# Mutating a minibinder against a gamma-butyrobetaine hydroxylase-like domain

The binder covers an exposed β-strand of the target, the N-terminal loop leading into it, and a neighbouring patch built around a proline, a serine and a tryptophan. The target is a gamma-butyrobetaine hydroxylase-like N-terminal domain-containing protein from Pseudomonadota.

Target sequence: MAGLTKDTPLPTAITLHQKSRVLEIAFDDGRSFSLPYEYLRVYSPSAEVRGHGPGQEKLQANKRDVAVERVEPVGSYALKPVFSDGHDSGLYSWDYLHELGMNYETWWADYLAKLDAAGLSRDPQPPSAAPSGSGCGSGSCGCKS

Starting binder, 63 residues: GIRDYIIFALRLLENEGAKAERIFARLRREYPGLKVRMKRFADPYPDGDPLVMYFIMIFDEDQ

Structure prediction before any mutation:
Amino acid sequence: MAGLTKDTPLPTAITLHQKSRVLEIAFDDGRSFSLPYEYLRVYSPSAEVRGHGPGQEKLQANKRDVAVERVEPVGSYALKPVFSDGHDSGLYSWDYLHELGMNYETWWADYLAKLDAAGLSRDPQPPSAAPSGSGCGSGSCGCKS
Amino acid sequence: GIRDYIIFALRLLENEGAKAERIFARLRREYPGLKVRMKRFADPYPDGDPLVMYFIMIFDEDQ
Repeated sequence: MAGLTKDTPLPTAITLHQKSRVLEIAFDDGRSFSLPYEYLRVYSPSAEVRGHGPGQEKLQANKRDVAVERVEPVGSYALKPVFSDGHDSGLYSWDYLHELGMNYETWWADYLAKLDAAGLSRDPQPPSAAPSGSGCGSGSCGCKS
Repeated sequence: GIRDYIIFALRLLENEGAKAERIFARLRREYPGLKVRMKRFADPYPDGDPLVMYFIMIFDEDQ
């Protein structure tokens, strides 16, 4: 699966820090990384996020508050996070988790630049009662923010 | 405090199950009041030594 070789660093410990929303992971090469839950979510290796190939990635917005509720090992080769927004289709191989850790500063900056260029936000969208406007009079209009 | 979810991963020889059980028992003592579960899988590199992976998971019940 996922290009693992005998030289791939393997995890020794994984900790979900629920207050700071960080997955801490230590590898047998002596490296450890603190990966924000949002970073994991927006770089999920699932088809929902990656699309059908290079250059078809789907920009994930509004994920600042997404948490990882649990993680499950998948065989001996990957981790499956279960995210609070219902996303659970990403299988994170150990080499991908290591790559995420090694590239955090660059990949996070790239993500923020893409959000800015698209006019999108990390913040959760307010609950939508309907598009704002003249239609607010018939139901709840609590979405005016 | 352990409000967090922790996984320890052990890569051991196939005949070292007793070592895995000792570590599991130690972790159960170190995290009283939490659920501790162990899963065993074949090594991801089927060539070479007869290795297995153990994951020992520590978490709050119903969290």

The binder's first strand pairs with target Thr12, Ile14 and Leu16, while its second and third strands lie over target Pro73, Ser76 and Trp94. All structures and binding effects are computed rather than measured, with a model scoring each interface. Each round mutates the working design, meaning the best binder so far, and is compared with it.

Round 1. p.Tyr5Trp + p.Ile7Arg + p.Tyr45Arg is predicted to be deleterious. Binder positions 5 and 7 lose their backbone hydrogen bonds to target Leu16 and Ile14. Binder Tyr45 lies against target Leu4, Thr5, Lys6 and Leu10, whereas arginine keeps only Leu4. The binder shifts, and the cost cannot be assigned to one mutation.

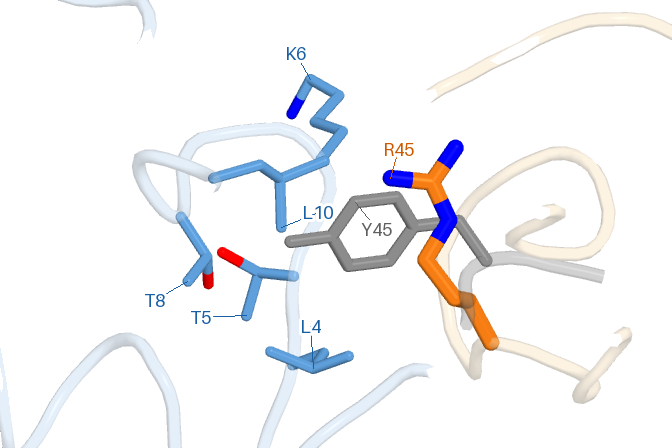
p.Tyr45Arg near target Leu4, Thr5, Lys6 and Leu10, with the old side chain gray, the new one orange and target residues blue. Each close-up shows one of several predicted models, with close polar atoms joined by dashes; some don't hold up in repeat predictions, and the text doesn't count them.

Round 2. p.Ile6Tyr + p.Phe55Val is far inferior by the score. Binder Ile6 only grazes the target, while Phe55, on the third strand, rests on target Pro73, Ser76 and Trp94. Losing that ring is a plausible cause, but the variant cannot be placed reliably, so its contacts are unknown.

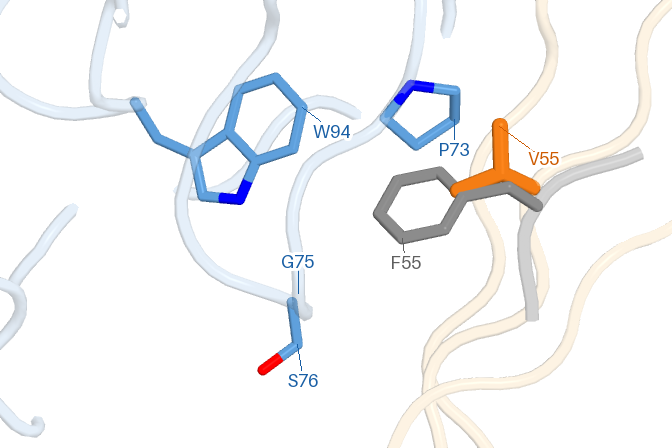
p.Phe55Val with target Pro73, Gly75, Ser76 and Trp94.

Round 3. p.Asp4Met + p.Phe55His is predicted to be severely damaging. Methionine cannot reproduce the hydrogen bond from binder loop residue Asp4 to the backbone of target Gln18, and histidine brings a more polar ring to a largely nonpolar patch. Either may matter, and the binding geometry is again uncertain.

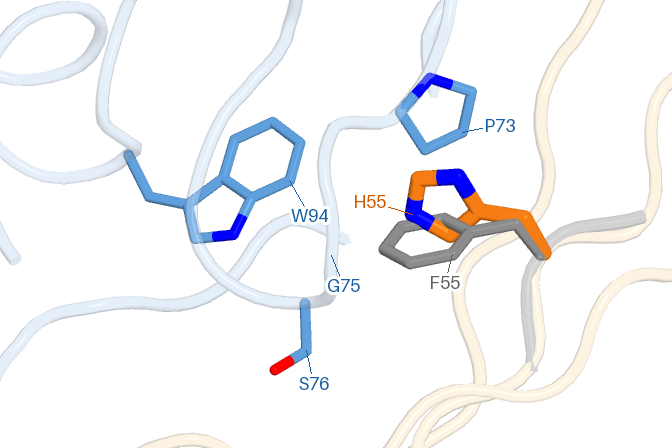
p.Phe55His laid onto the earlier pose, with target Pro73, Ser76 and Trp94.

Round 4. On its own, p.Ala9Asn is predicted to be strongly deleterious. This first-strand position keeps its backbone pairing with target Thr12 but trades packing on target Pro11 for a hydrogen bond to its backbone. Binder Ile7 and Phe55 also lose contacts. A polar amide may be costly to bury here.

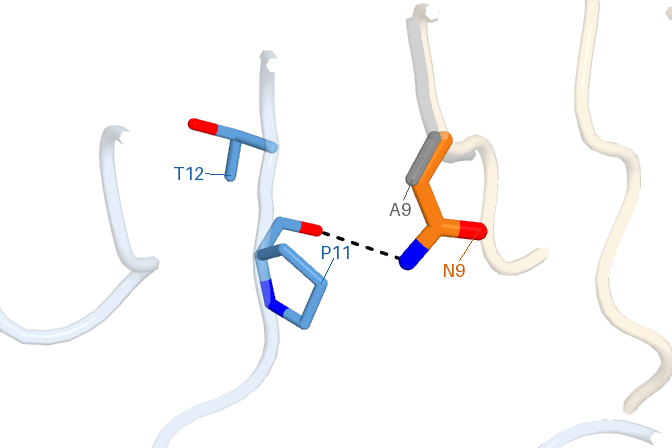
p.Ala9Asn beside target Pro11 and Thr12.

Round 5. By the score, p.Ala42Glu + p.Tyr45Met + p.Phe55Trp is greatly inferior. Tryptophan gains target Ile14 and Leu79, but binder position 42 loses its backbone bond to target Ser76, and methionine lacks the tyrosine's hydrogen bonds to target Thr5 and Thr8. The binder shifts, and the larger ring's extra reach evidently does not compensate.

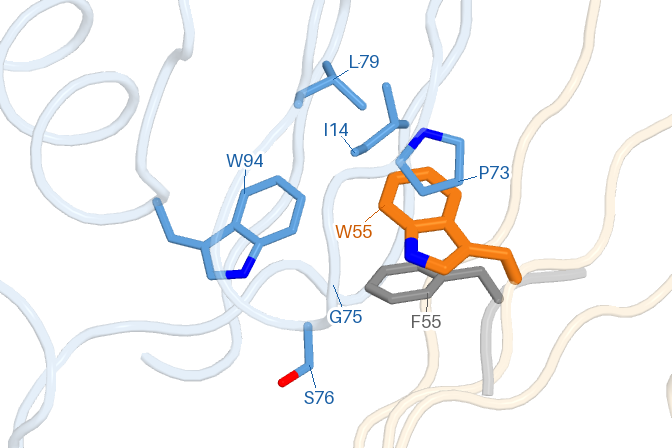
p.Phe55Trp among target Ile14, Pro73, Leu79 and Trp94.

Round 6. The single mutation p.Ala9Phe is predicted to be damaging. The ring keeps alanine's contacts and adds target Ala13, Ile14 and Trp94, while binder Ile7 leaves target Pro73. Its bulk may disturb the neighbouring fit, so touching more of the target need not help.

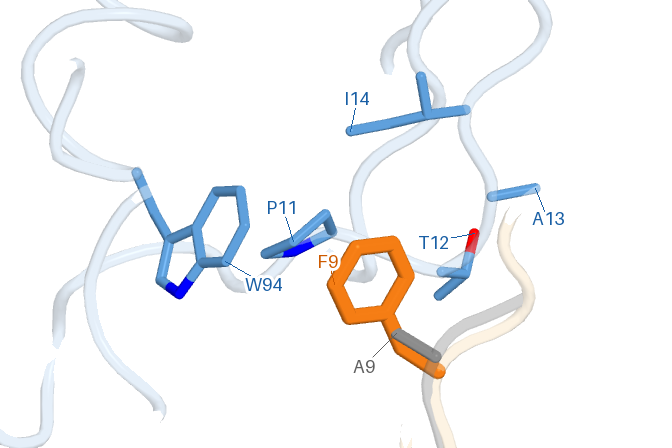
p.Ala9Phe with target Pro11 through Ile14 and Trp94.

Round 7. p.Phe41Leu + p.Phe55Leu is predicted to be highly deleterious. Binder position 41, on the second strand, loses target Gly75, and position 55 keeps target Pro73 but loses Ser76 and Trp94. Leucine is still hydrophobic, which suggests that a ring's size and flat shape matter at one or both sites.

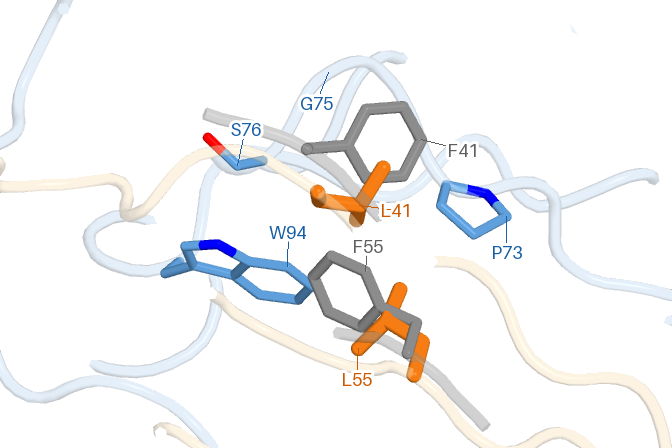
p.Phe41Leu + p.Phe55Leu near target Pro73, Gly75, Ser76 and Trp94.

Round 8. p.Ile7Arg + p.Phe8Lys is predicted to be neutral and is not kept. The binder adopts a different pose, in which Arg7 forms a salt bridge with target Glu24 in place of isoleucine's pairing with target Ile14. Binder position 8 leaves target Ala13. This says little about whether the original arrangement accepts these charges.

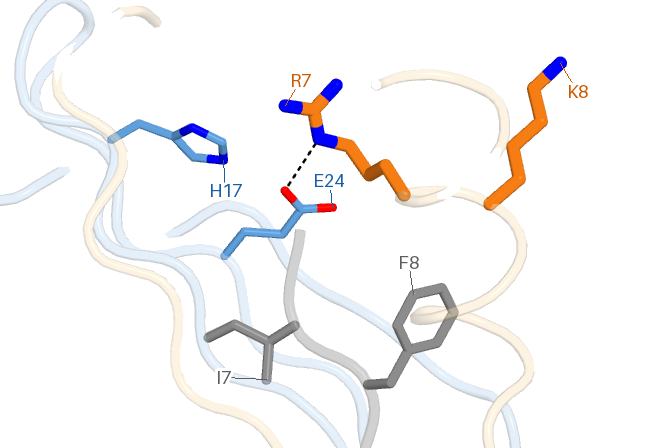
p.Ile7Arg + p.Phe8Lys near target His17 and Glu24, with the old binder laid onto the new pose.

Round 9. p.Ala9Gly + p.Ala42Arg is inferior by the score, leaving the starting binder as the working design. Glycine preserves the backbone bond to target Thr12 but has no methyl group to rest on target Pro11 and Thr12. Binder position 42 also loses its hydrogen bond to target Ser76, so both mutations may contribute.

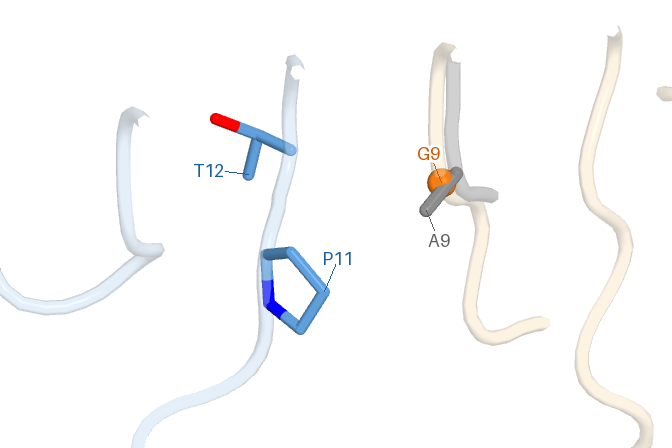
p.Ala9Gly beside target Pro11 and Thr12.

Round 10. p.Val52Thr is predicted to be beneficial and enters the working design. Neither side chain at this third-strand position makes lasting contact with the target. Elsewhere, binder Asp43 gains hydrogen bonds to target Ser76, while some first-strand packing is lost. The effect appears indirect, and the contacts do not reveal how it arises.

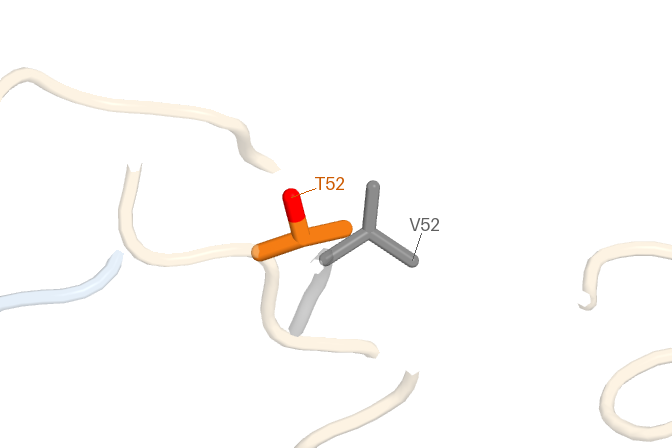
p.Val52Thr, with no target residue close enough to be drawn.

Round 11. p.Asp4Ser + p.Pro46Gly is predicted to be very damaging. Both binder loop positions lose light contacts, Asp4 with target Thr15 through Gln18 and Pro46 with target Leu4 and Lys6. The bonds from binder Asp43 to target Ser76 also vanish, perhaps because glycine loosens the nearby loop.

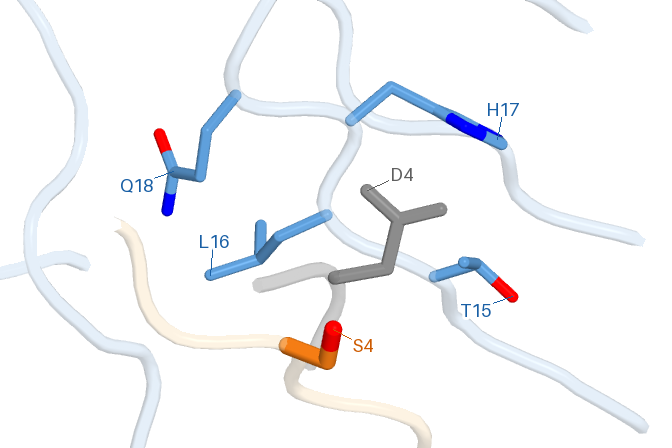
p.Asp4Ser alongside target Thr15, Leu16, His17 and Gln18.

Round 12. p.Ala9Pro + p.Pro44Lys + p.Pro46Lys is superior by the score, and all three mutations carry forward. Lacking an amide hydrogen, binder Pro9 gives up the backbone bond to target Thr12, but its ring lies along target Pro11 through Ile14. Binder Lys46 gains a backbone bond with target Leu4, while Lys44 only skims the surface. A salt bridge also appears between binder Lys39 and target Glu72. No single mutation can be credited.

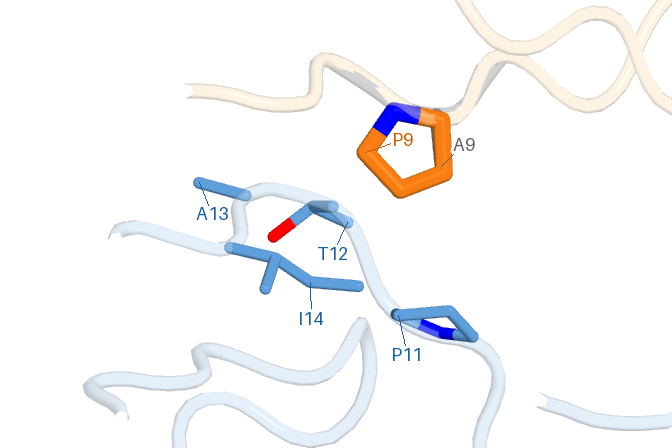
p.Ala9Pro with target Pro11, Thr12, Ala13 and Ile14.

Round 13. p.Tyr5Val + p.Phe41Ser + p.Phe55Val is far inferior by the score. Binder position 5 still pairs with target Leu16 but loses target Arg70 and Val71. Binder positions 41 and 55 lose target Pro73 and Trp94, respectively. The serine's new hydrogen bond to target Gly75 seems a poor exchange for the aromatic packing.

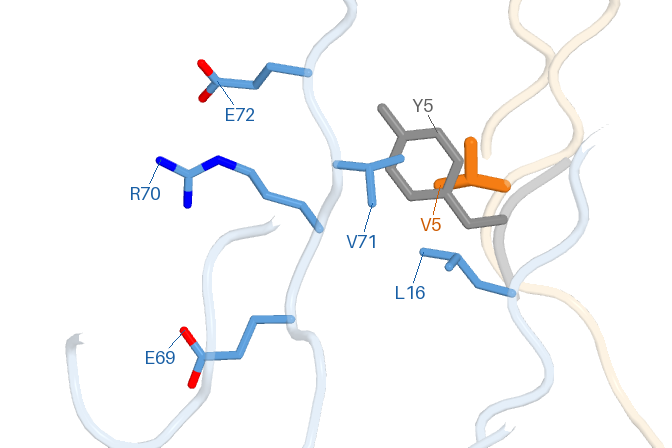
p.Tyr5Val near target Leu16, Arg70 and Val71.

Round 14. p.Ile2Ser is predicted to be tolerated, with no clear gain, and is not adopted. Isoleucine has no stable contact here, and serine merely brushes target Gln18. Binder Asp4 gains a hydrogen bond to target His17 as binder Lys39 loses its salt bridge, changes that may offset each other.

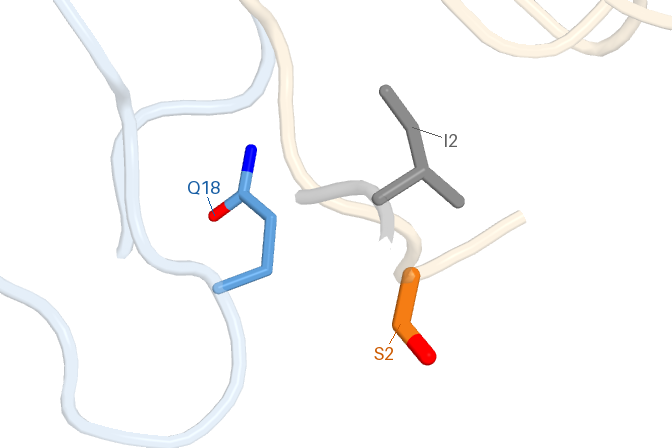
p.Ile2Ser near target Gln18, with the old binder laid onto the new pose.

Round 15. Together, p.Tyr5Phe + p.Asp47Ala + p.Leu51Met are predicted to be strongly deleterious. Without its hydroxyl, binder position 5 touches target Val71 but no longer hydrogen-bonds to it. Alanine removes a salt bridge to target Lys6, and methionine loses leucine's contact with target Ser76. Any of these losses could contribute.

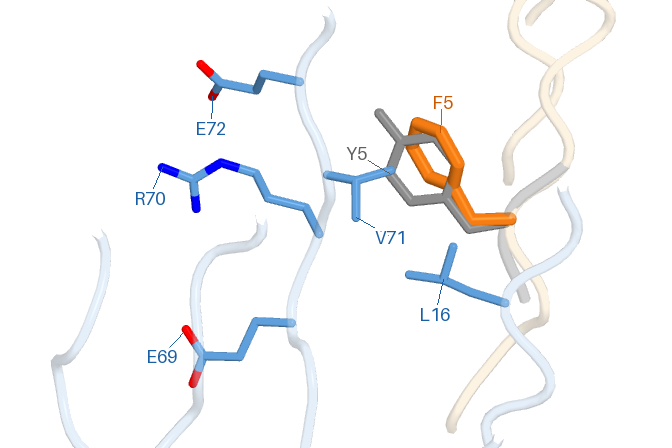
p.Tyr5Phe with target Leu16 and Glu69 through Glu72.

Round 16. Alone, p.Phe55Leu is inferior by the score. Leucine reaches target Pro73 but not Trp94, and binder Phe41 loses its backbone bond to target Ser76. This isolated change supports the inference that the phenyl ring helps by spanning the target's proline and tryptophan.

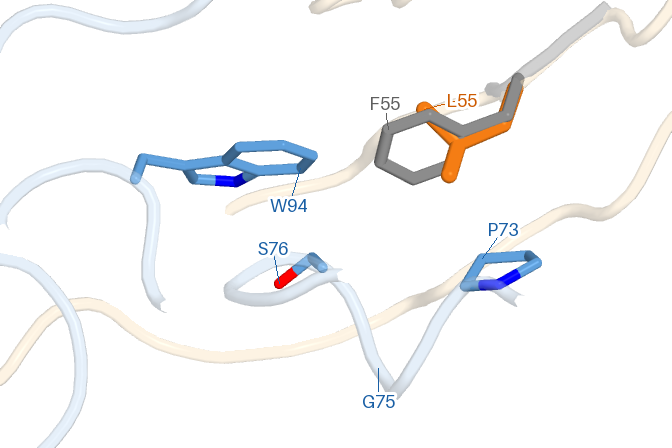
p.Phe55Leu beside target Pro73, Ser76 and Trp94.

Round 17. p.Leu34Arg + p.Met57Glu is predicted to be advantageous, and both mutations join the working design. Binder position 34 stays off the interface, and glutamate touches target Pro73 more lightly than methionine. Binder Asp4 gains contacts with target Thr15 and His17, while the salt bridge to target Glu72 disappears. These mixed changes do not clearly explain the gain.

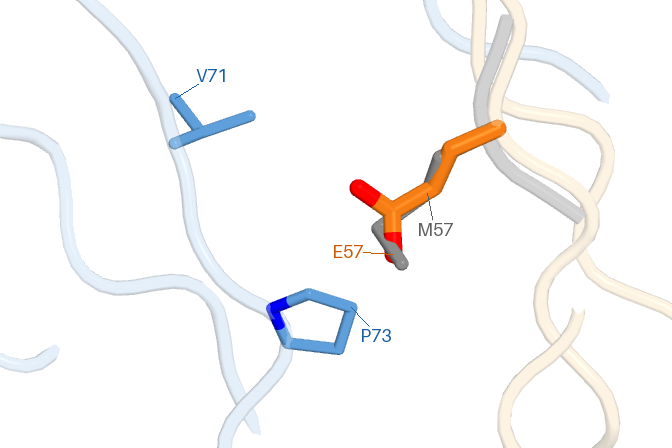
p.Met57Glu near target Val71 and Pro73.

Round 18. p.Tyr5Phe + p.Phe55Gln is predicted to be severely damaging. In the working design, binder Tyr5 lies on target Leu16 and Arg70, and binder Phe55 on target Pro73, Ser76 and Trp94. Polar glutamine probably suits the latter patch poorly, but no dependable complex emerges and the two mutations cannot be separated.

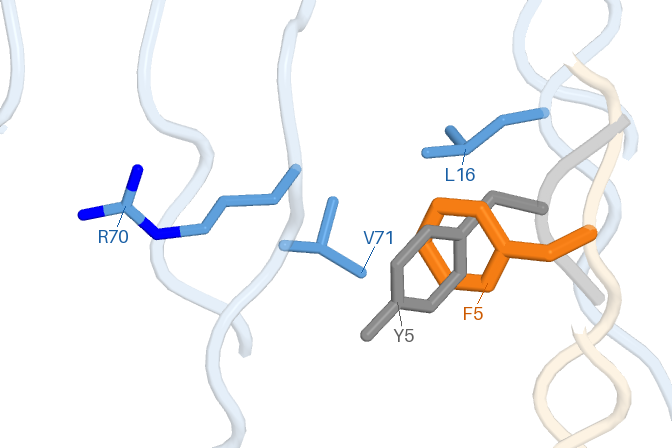
p.Tyr5Phe beside target Leu16, Arg70 and Val71.

The best design is the working design from round 17, carrying p.Ala9Pro + p.Leu34Arg + p.Pro44Lys + p.Pro46Lys + p.Val52Thr + p.Met57Glu. It is far superior to the start by the score, and its interface is predicted with confidence.

Final binder: GIRDYIIFPLRLLENEGAKAERIFARLRREYPGRKVRMKRFADKYKDGDPLTMYFIEIFDEDQ

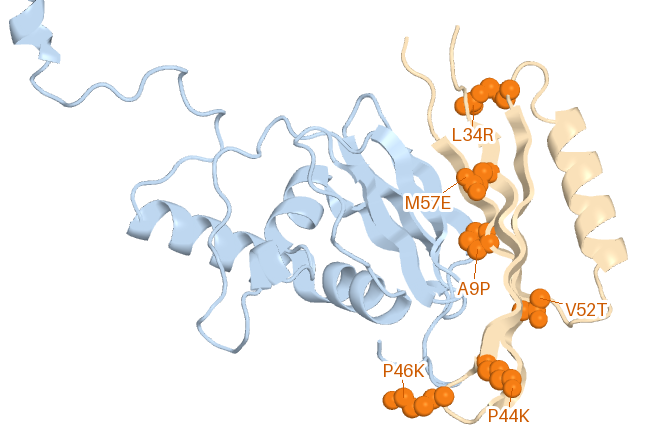
The final complex, with the target pale blue, the binder pale orange and side chains that differ from the start as orange spheres.

Against this target, the predictions favor a binder strand whose positions 5 and 7 pair with target Leu16 and Ile14, with Tyr5 resting on target Arg70 and Asp4 hydrogen-bonding to target His17 and Gln18. Binder position 9 appears to suit a compact nonpolar residue, either alanine or, alongside its companion mutations, proline. Phenylalanine is favored at binder position 55, across target Pro73 and Trp94. Every variant replacing it fares worse, although only leucine is tested alone.

Around target Ser76, the favored design offers hydrophobic Phe41, Leu51 and Met53 plus hydrogen bonds from Asp43. It holds the target's N-terminal loop with Tyr45 and the backbone of Lys46, and sets acidic Asp47 and Asp49 against target Lys6. Positions off the interface can also help, as binder Thr52 suggests. The predictions disfavor asparagine or a bulky ring at position 9, and combinations that strip away the interface's aromatic rings or loop contacts.